Designing a nanobody against a putative Se/S carrier protein

The target was a putative Se/S carrier protein-like domain-containing protein from Chloroflexota, possibly a single domain of it.

Target sequence: MAKTFSVLLFHTSSHAIRAEKLLEEKGTACKLIPVPRHLSSDCGVCVRVRRQDRDKAEKLLEGAGVEVVEVHDL

Starting nanobody: QVQLQESGGGLVQAGGSLRLSCAVSGITLIKLDMYWYRQAPGKQRELVAIIEIDGSIAYADSAKGRFTISRDNTKNTVYLQMDNLKPEDTAVYYCNAVRGLSSYWGQGTQVTVSS

Modelled complex:
């Protein structure tokens, strides 16, 4: 409720790209974006989802074998 | 070379209004998702509002009903209209432009709301 979006962080840009495509395929609104400056990440890109979709997105990615390294609410 | 310059901050009494501007040079706004963030002393930077390329808008709960994000493509400028300001809105406000995997940040503008 207090936050509007979450970002999912990944080890590599390839993981982030794969995650974005999978979430799109499953109908979860998302966008591949540069990691916001105030966050630390292994790579420079992440996937943004609506906060309400955070848990669903994590479950979908885990089930598909795409590891999410960190999750941050914006 | 892309540059973002925030302006419009200042000292205002509680209940007052300010309009922040983020002037963008080096790229047209129609190619950008634009974000406003803020950071109060001792707190983490937090999202305030977003206006996406397609015109979609979202607000943090703290901003809903009081703040309005908008853009003027002829001036290549994004605005944050802040009404009914409260002391807890005191922060440095930053604009952030995103095009695909490229990200650009302004240096911020201070907003101070006195009671």
């Amino acid at each position: 409720m207090a936050k509007t979006f979450s970002v999912l962080l990944f080890h590599t840009s390839s993981h982030a790209i794969r995650a974005e495509k999978l979430l799109e395929e499953k109908g979860t609104a998302c966008k591949l974006i540069p990691v916001p400056r105030h966050l630390s990440s292994d790579c420079g890109v992440c996937v943004r989802v609506r906060r309400q979709d955070r848990d669903k997105a994590e479950k979908l990615l885990e089930g598909a074998g795409v590891e999410v390294v960190e999750v941050h609410d914006l | 070379q892309v540059q973002l310059q925030e302006s419009g901050g200042g000292l205002v009494q509680a209940g007052g209004s300010l309009r922040l501007s983020c002037a963008v040079s080096g790229i047209t706004l129609i190619k950008l998702d634009m974000y406003w963030y803020r950071q109060a002393p001792g707190k983490q930077r937090e999202l305030v509002a977003i206006i996406e390329i397609d015109g979609s808008i979202a607000y943090a709960d703290s901003a809903k009903g009081r703040f309005t994000i908008s853009r003027d493509n002829t001036k290549n400028t994004v605005y944050l209209q802040m009404d009914n300001l409260k002391p807890e809105d005191t922060a440095v406000y930053y604009c952030n432009a995103v095009r695909g995997l490229s990200s650009y940040w302004g240096q911020g503008t201070q907003v101070t709301v006195s009671s």

The site combined the target's strand residues Phe5, Lys31, Leu32, Pro34 and Arg48 with nearby loop residues such as Arg37 and His38. The nanobody met it with its three binding loops (CDR1 to CDR3) and part of its framework. Numbering is sequential along each chain and follows no antibody scheme. Nothing was measured in a laboratory; all structures and outcomes were computed.

The first step put histidine in place of Tyr59 in CDR2, and leucine and threonine in place of Val98 and Ser102 in CDR3. The short version was likely worse binding. Tyr59 had made a backbone hydrogen bond to target Thr4, while Val98 rested on target Pro34 and Ser102 grazed it. The variant could not be placed reliably, leaving the cause unclear, and the starting design remained the running best.

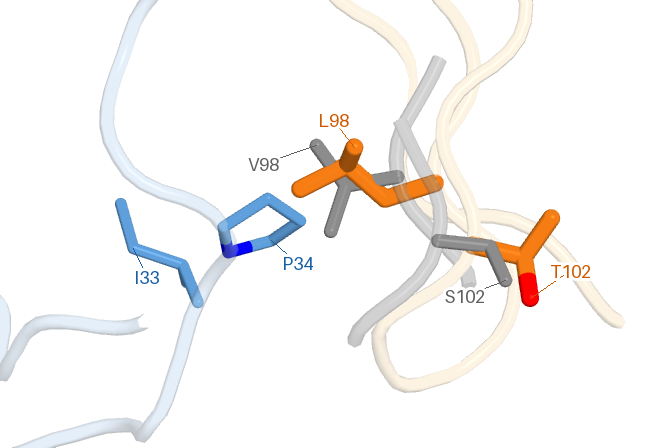
Leucine at 98 and threonine at 102 near target Ile33 and Pro34, with old side chains gray, new ones orange and target residues blue. Each close-up shows one of several predicted models, with close polar atoms joined by dashes; the discussion ignores those that don't recur across predictions.

Next came serine in place of both Ile30 in CDR1 and Ile53 in CDR2, with leucine in place of Ile57 in CDR2. The predicted effect on binding was an improvement, and all three were carried forward. None of these positions touched the target consistently before or after, and framework Asp61 lost its hold on target Met1 and Ala2, so the contacts did not explain the gain.

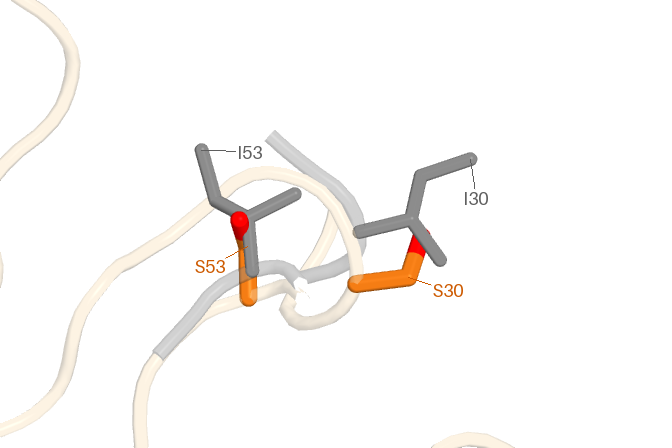
Serines at 30 and 53, with no target residue close enough to draw.

With isoleucine in place of Ser56 in CDR2, the computed binding outcome was a large loss. The serine had made no lasting contact with the target, and the variant had no dependable pose from which to read a cause.

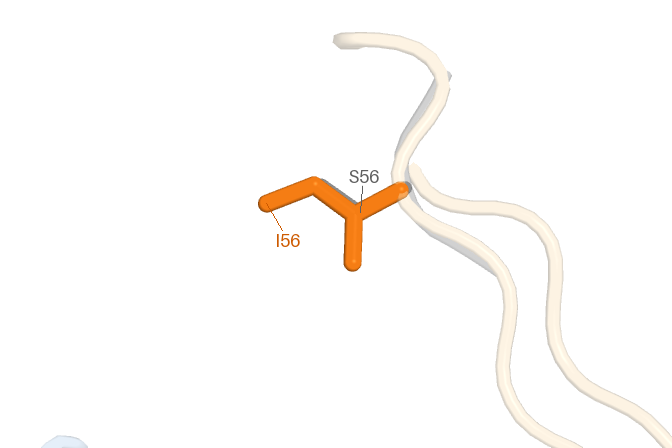
Isoleucine at 56, laid onto the earlier pose, with no target residue close enough to draw.

For aspartate in place of Glu52 in CDR2, the short version was likely much better binding. Glutamate had formed salt bridges with target Lys31 and Arg48. Aspartate, one carbon shorter, kept the Arg48 bridge and lay against target Phe5. The pose shifted: the binder's Asp33 now bridged Arg48 as well as Lys31, and its framework Tyr37 engaged target Arg37, although Tyr35, Arg45 and Leu47 of the binder lost contacts. The shorter acid probably let the nanobody settle into a better fit. This became the running best.

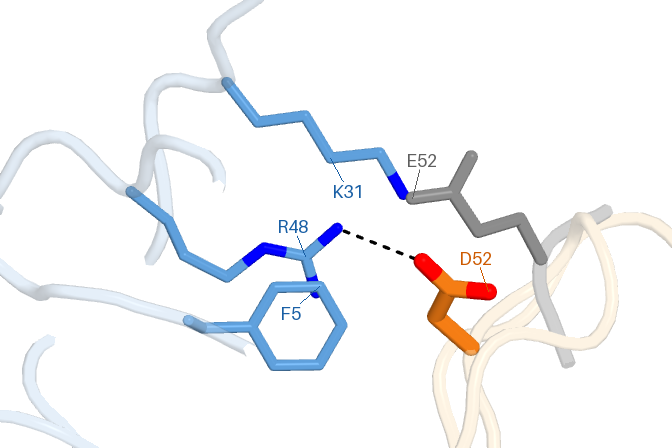
Aspartate at 52 with target Phe5, Lys31 and Arg48.

The following step put threonine in place of Ser53 and aspartate in place of Ser56 in CDR2, and phenylalanine in place of Leu101 in CDR3. The predicted effect was a large reduction in binding. In the running best, Ser53 hydrogen-bonded to target Lys31, Ser56 touched target Phe5, and Leu101 nestled against target Leu32, Ile33 and Val45. No reliable complex emerged. A charge beside Phe5 or a bulky ring at 101 might have been responsible, but neither was tested alone.

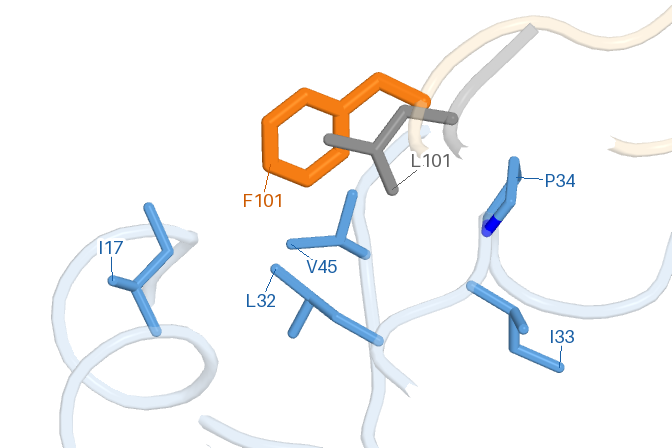
Phenylalanine at 101 with target Ile17, Leu32, Ile33, Pro34 and Val45.

Threonine in place of Ile50 in CDR2 gave a large loss in modelled binding. Isoleucine had spanned target Phe5 and Leu74, whereas the smaller, more polar threonine reached only Phe5. The pose moved, breaking the links from Asp33 to target Arg48 and from Tyr37 to target Arg37. Hydrophobic packing here appeared to support the wider interface.

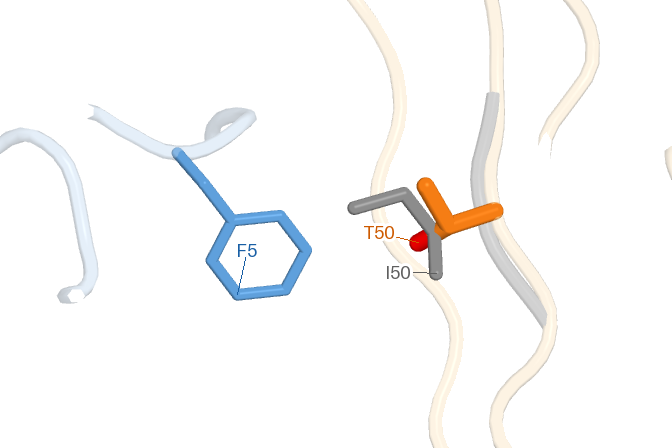
Threonine at 50 beside target Phe5, with the old binder laid onto the new pose.

For leucine in place of Ser102 in CDR3, the short version was likely no change. Neither side chain kept up any contact with the target, so the added hydrophobic surface presumably had nothing to cover. Serine stayed.

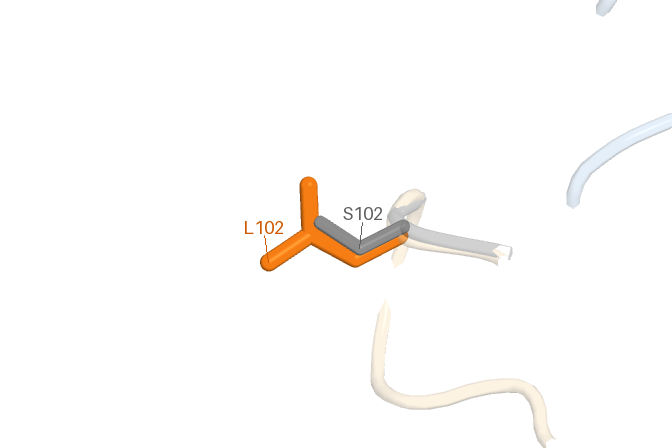
Leucine at 102, with no target residue close enough to draw.

The predicted effect of threonine in place of Ser103, also in CDR3, was neutral. Both residues only brushed target Pro34, and framework Lys64 lost a hydrogen bond to the backbone of target Ala2 without evident cost. The substitution was not kept.

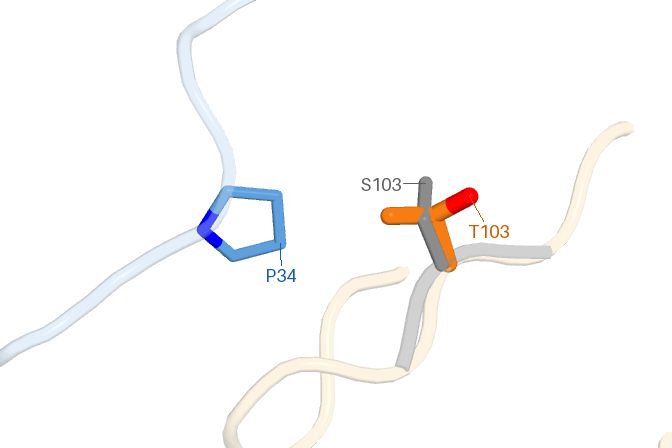
Threonine at 103 near target Pro34.

With serine in place of Asp33 in CDR1, the computed binding outcome was a large loss. Aspartate had paired with both Lys31 and Arg48 of the target, and a neutral serine cannot form salt bridges. The variant found no dependable pose, suggesting that this acid helped anchor the nanobody.

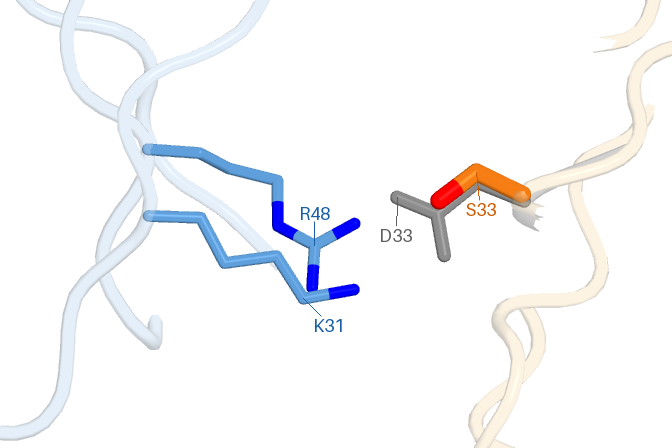
Serine at 33, laid onto the earlier pose, with target Lys31 and Arg48.

Another step put isoleucine in place of Leu57 in CDR2, and lysine and aspartate in place of Arg99 and Ser103 in CDR3. The short version was likely much worse binding. The nanobody adopted a different pose, in which position 57 lost its backbone hydrogen bond to target Thr4. Position 103 now grazed target Lys31 instead of Pro34, and position 99 still made no regular contact. The rearrangement could not be assigned to any one substitution.

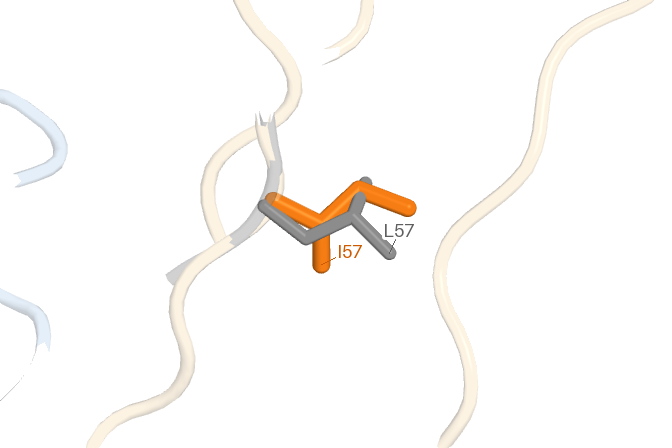
Isoleucine at 57, with the old binder laid onto the new pose and no target residue close enough to draw.

Valine in place of Leu57 in CDR2 was then combined with serine and isoleucine in place of Gly100 and Leu101 in CDR3. The predicted effect was a large reduction in binding. Position 57 kept its bond to target Thr4, and position 100 still skimmed target Leu32, Ile33 and Pro34. Isoleucine at 101 held target Leu32 and Val45 but lost Ile33. Its branch lies nearer the backbone than leucine's and may have fitted less well, though losing the flexible glycine could also have mattered.

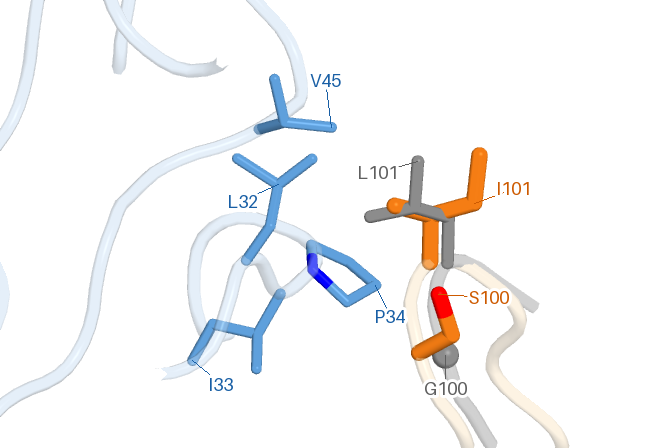
Isoleucine at 101 and serine at 100 with target Leu32, Ile33, Pro34 and Val45.

Isoleucine in place of Ser56 was tried again, now with Asp52 present. The modelled binding outcome was a gain, and this became the running best. Serine had touched only target Phe5, while isoleucine lay against both Phe5 and target Arg50. The same substitution had fared badly when position 56 was out of contact. The shift that came with Asp52 had apparently given a hydrophobic side chain a surface to cover, so the value of a substitution depended on its background.

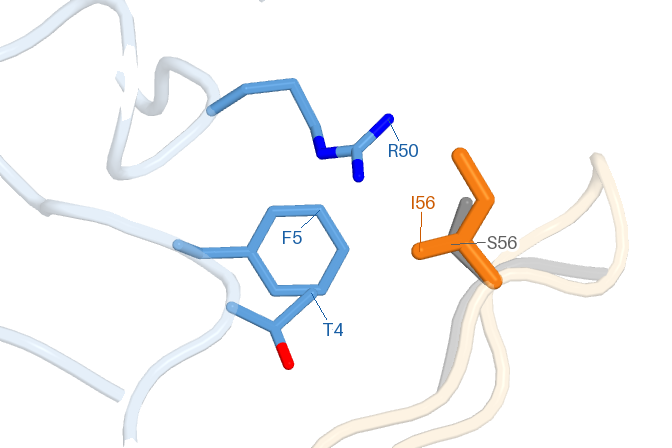
Isoleucine at 56 with target Thr4, Phe5 and Arg50.

For tyrosine in place of Asp52 in CDR2, the short version was likely much worse binding. Aspartate had sat against target Phe5 while bridging Arg48, and the variant could not be placed reliably. Since glutamate had also done worse here, the position seemed to call for a side chain both short and acidic.

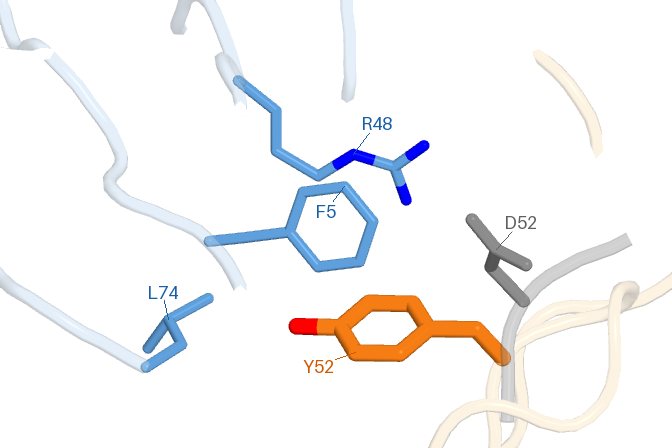
Tyrosine at 52 with target Phe5, Arg48 and Leu74.

The predicted effect of glutamate in place of Asp33 in CDR1 was a large reduction in binding. The salt bridges to target Lys31 and Arg48 both survived, so the contacts did not account for it. The longer, more flexible side chain may have made them with poorer geometry.

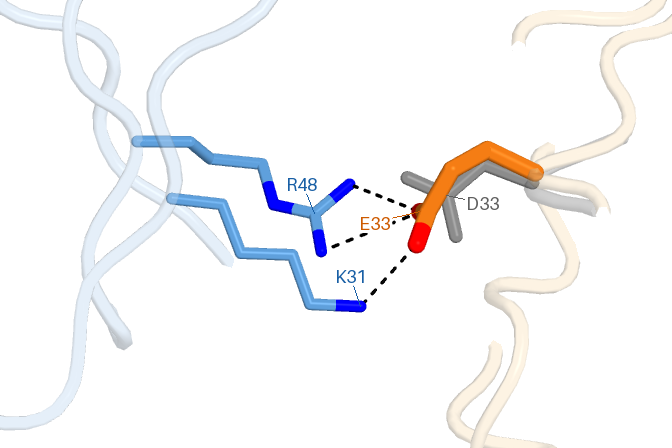
Glutamate at 33 with target Lys31 and Arg48.

A further step put tryptophan in place of Leu57 in CDR2, and methionine and isoleucine in place of Gly100 and Leu101 in CDR3. The computed binding outcome was a large loss. The backbone bond from 57 to target Thr4 and the light contacts at 100 persisted, while isoleucine at 101 again missed target Ile33. The repetition cast suspicion on that isoleucine, but both variants carrying it had also replaced Leu57 and Gly100.

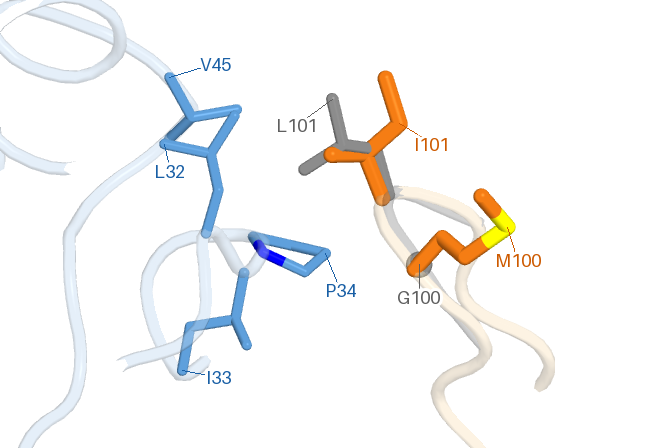
Isoleucine at 101 and methionine at 100 with target Leu32, Ile33, Pro34 and Val45.

For histidine in place of Ala58 in CDR2, the short version was likely much worse binding. Histidine kept alanine's contacts with target Thr4 and Phe5 and also reached target Leu74, hydrogen-bonding to its backbone. However, the binder's Ile50 lost touch with Leu74. The ring may have crowded out a more useful hydrophobic contact.

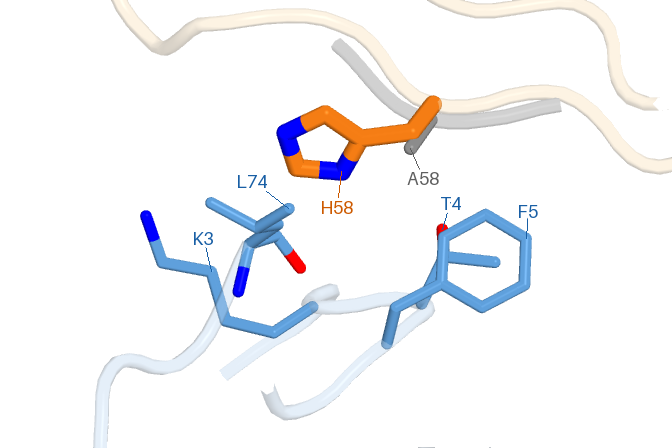
Histidine at 58 with target Lys3, Thr4, Phe5 and Leu74.

The predicted effect of tyrosine in place of Ile50 in CDR2 was a large reduction in binding. Tyrosine still covered target Phe5 and Leu74 and added hydrogen bonds to Thr4 and the Leu74 backbone. Yet Ile56 traded target Arg50 for Thr4, Ala58 left target Phe5, and Asp61 lost a salt bridge to target Lys3. Taken with the threonine result, this suggested that the space suited a medium-sized, nonpolar side chain.

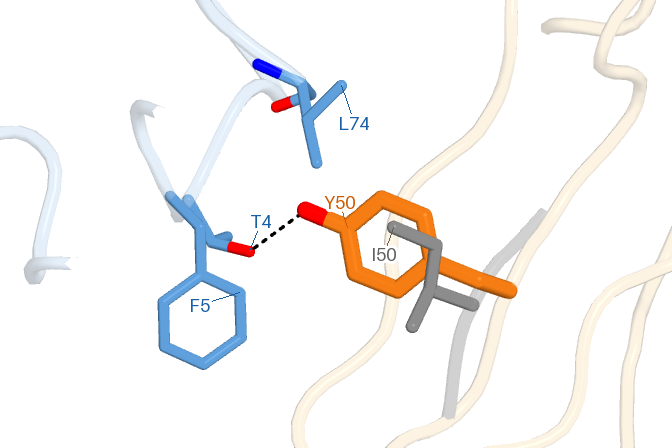
Tyrosine at 50 with target Thr4, Phe5 and Leu74.

With glutamine in place of Asp33 in CDR1, the modelled binding outcome was a large loss. The salt bridges to target Lys31 and Arg48 gave way to a hydrogen bond with Arg48, and framework Arg45 lost contact with target Arg37. Serine, glutamate and glutamine together implied that both the charge and the length of aspartate mattered.

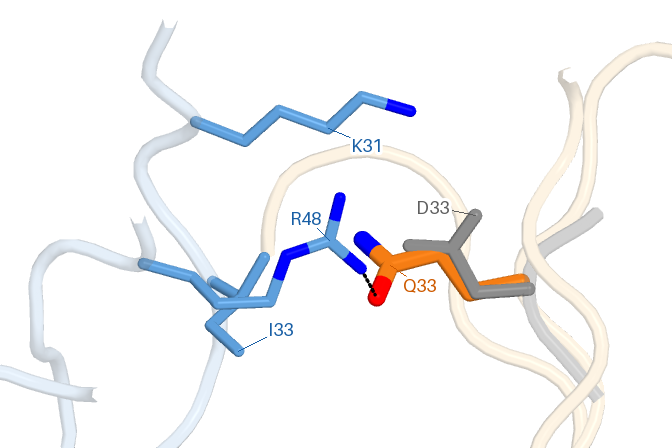
Glutamine at 33 with target Lys31, Ile33 and Arg48.

The best design overall carried Ser30, Asp52, Ser53, Ile56 and Leu57. Its interface was modelled with confidence, and it was predicted to bind far better than the starting nanobody.

Final sequence: QVQLQESGGGLVQAGGSLRLSCAVSGITLSKLDMYWYRQAPGKQRELVAIIDSDGILAYADSAKGRFTISRDNTKNTVYLQMDNLKPEDTAVYYCNAVRGLSSYWGQGTQVTVSS

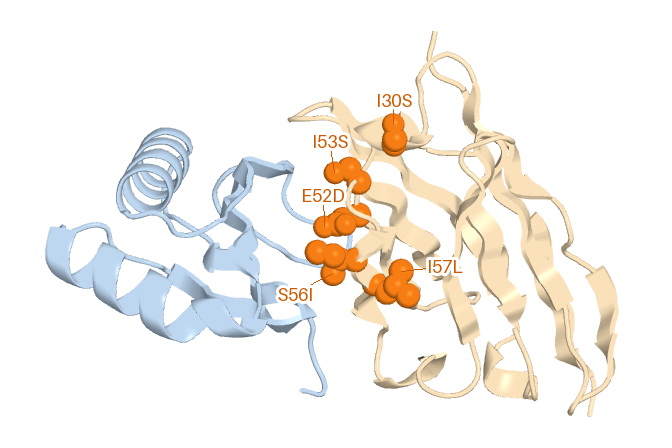
The whole final complex, with the target pale blue, the binder pale orange and side chains that differ from the start as orange spheres.

Against this target, the predictions favored short acids at binder positions 33 and 52, facing the basic pair Lys31 and Arg48. Around target Phe5 they favored isoleucine at 50, a small alanine at 58 and, with Asp52 present, isoleucine at 56. Leu101 covered the target's hydrophobic Leu32, Ile33 and Val45, although it was never varied alone. Framework Tyr37 and Trp105 met target Arg37 but went untested, and the single substitutions at 102 and 103 made little difference. The changes to avoid, by these predictions, were lengthening or neutralizing either acid, a small polar residue at 50, and rings at 50 or 58, even when they added hydrogen bonds.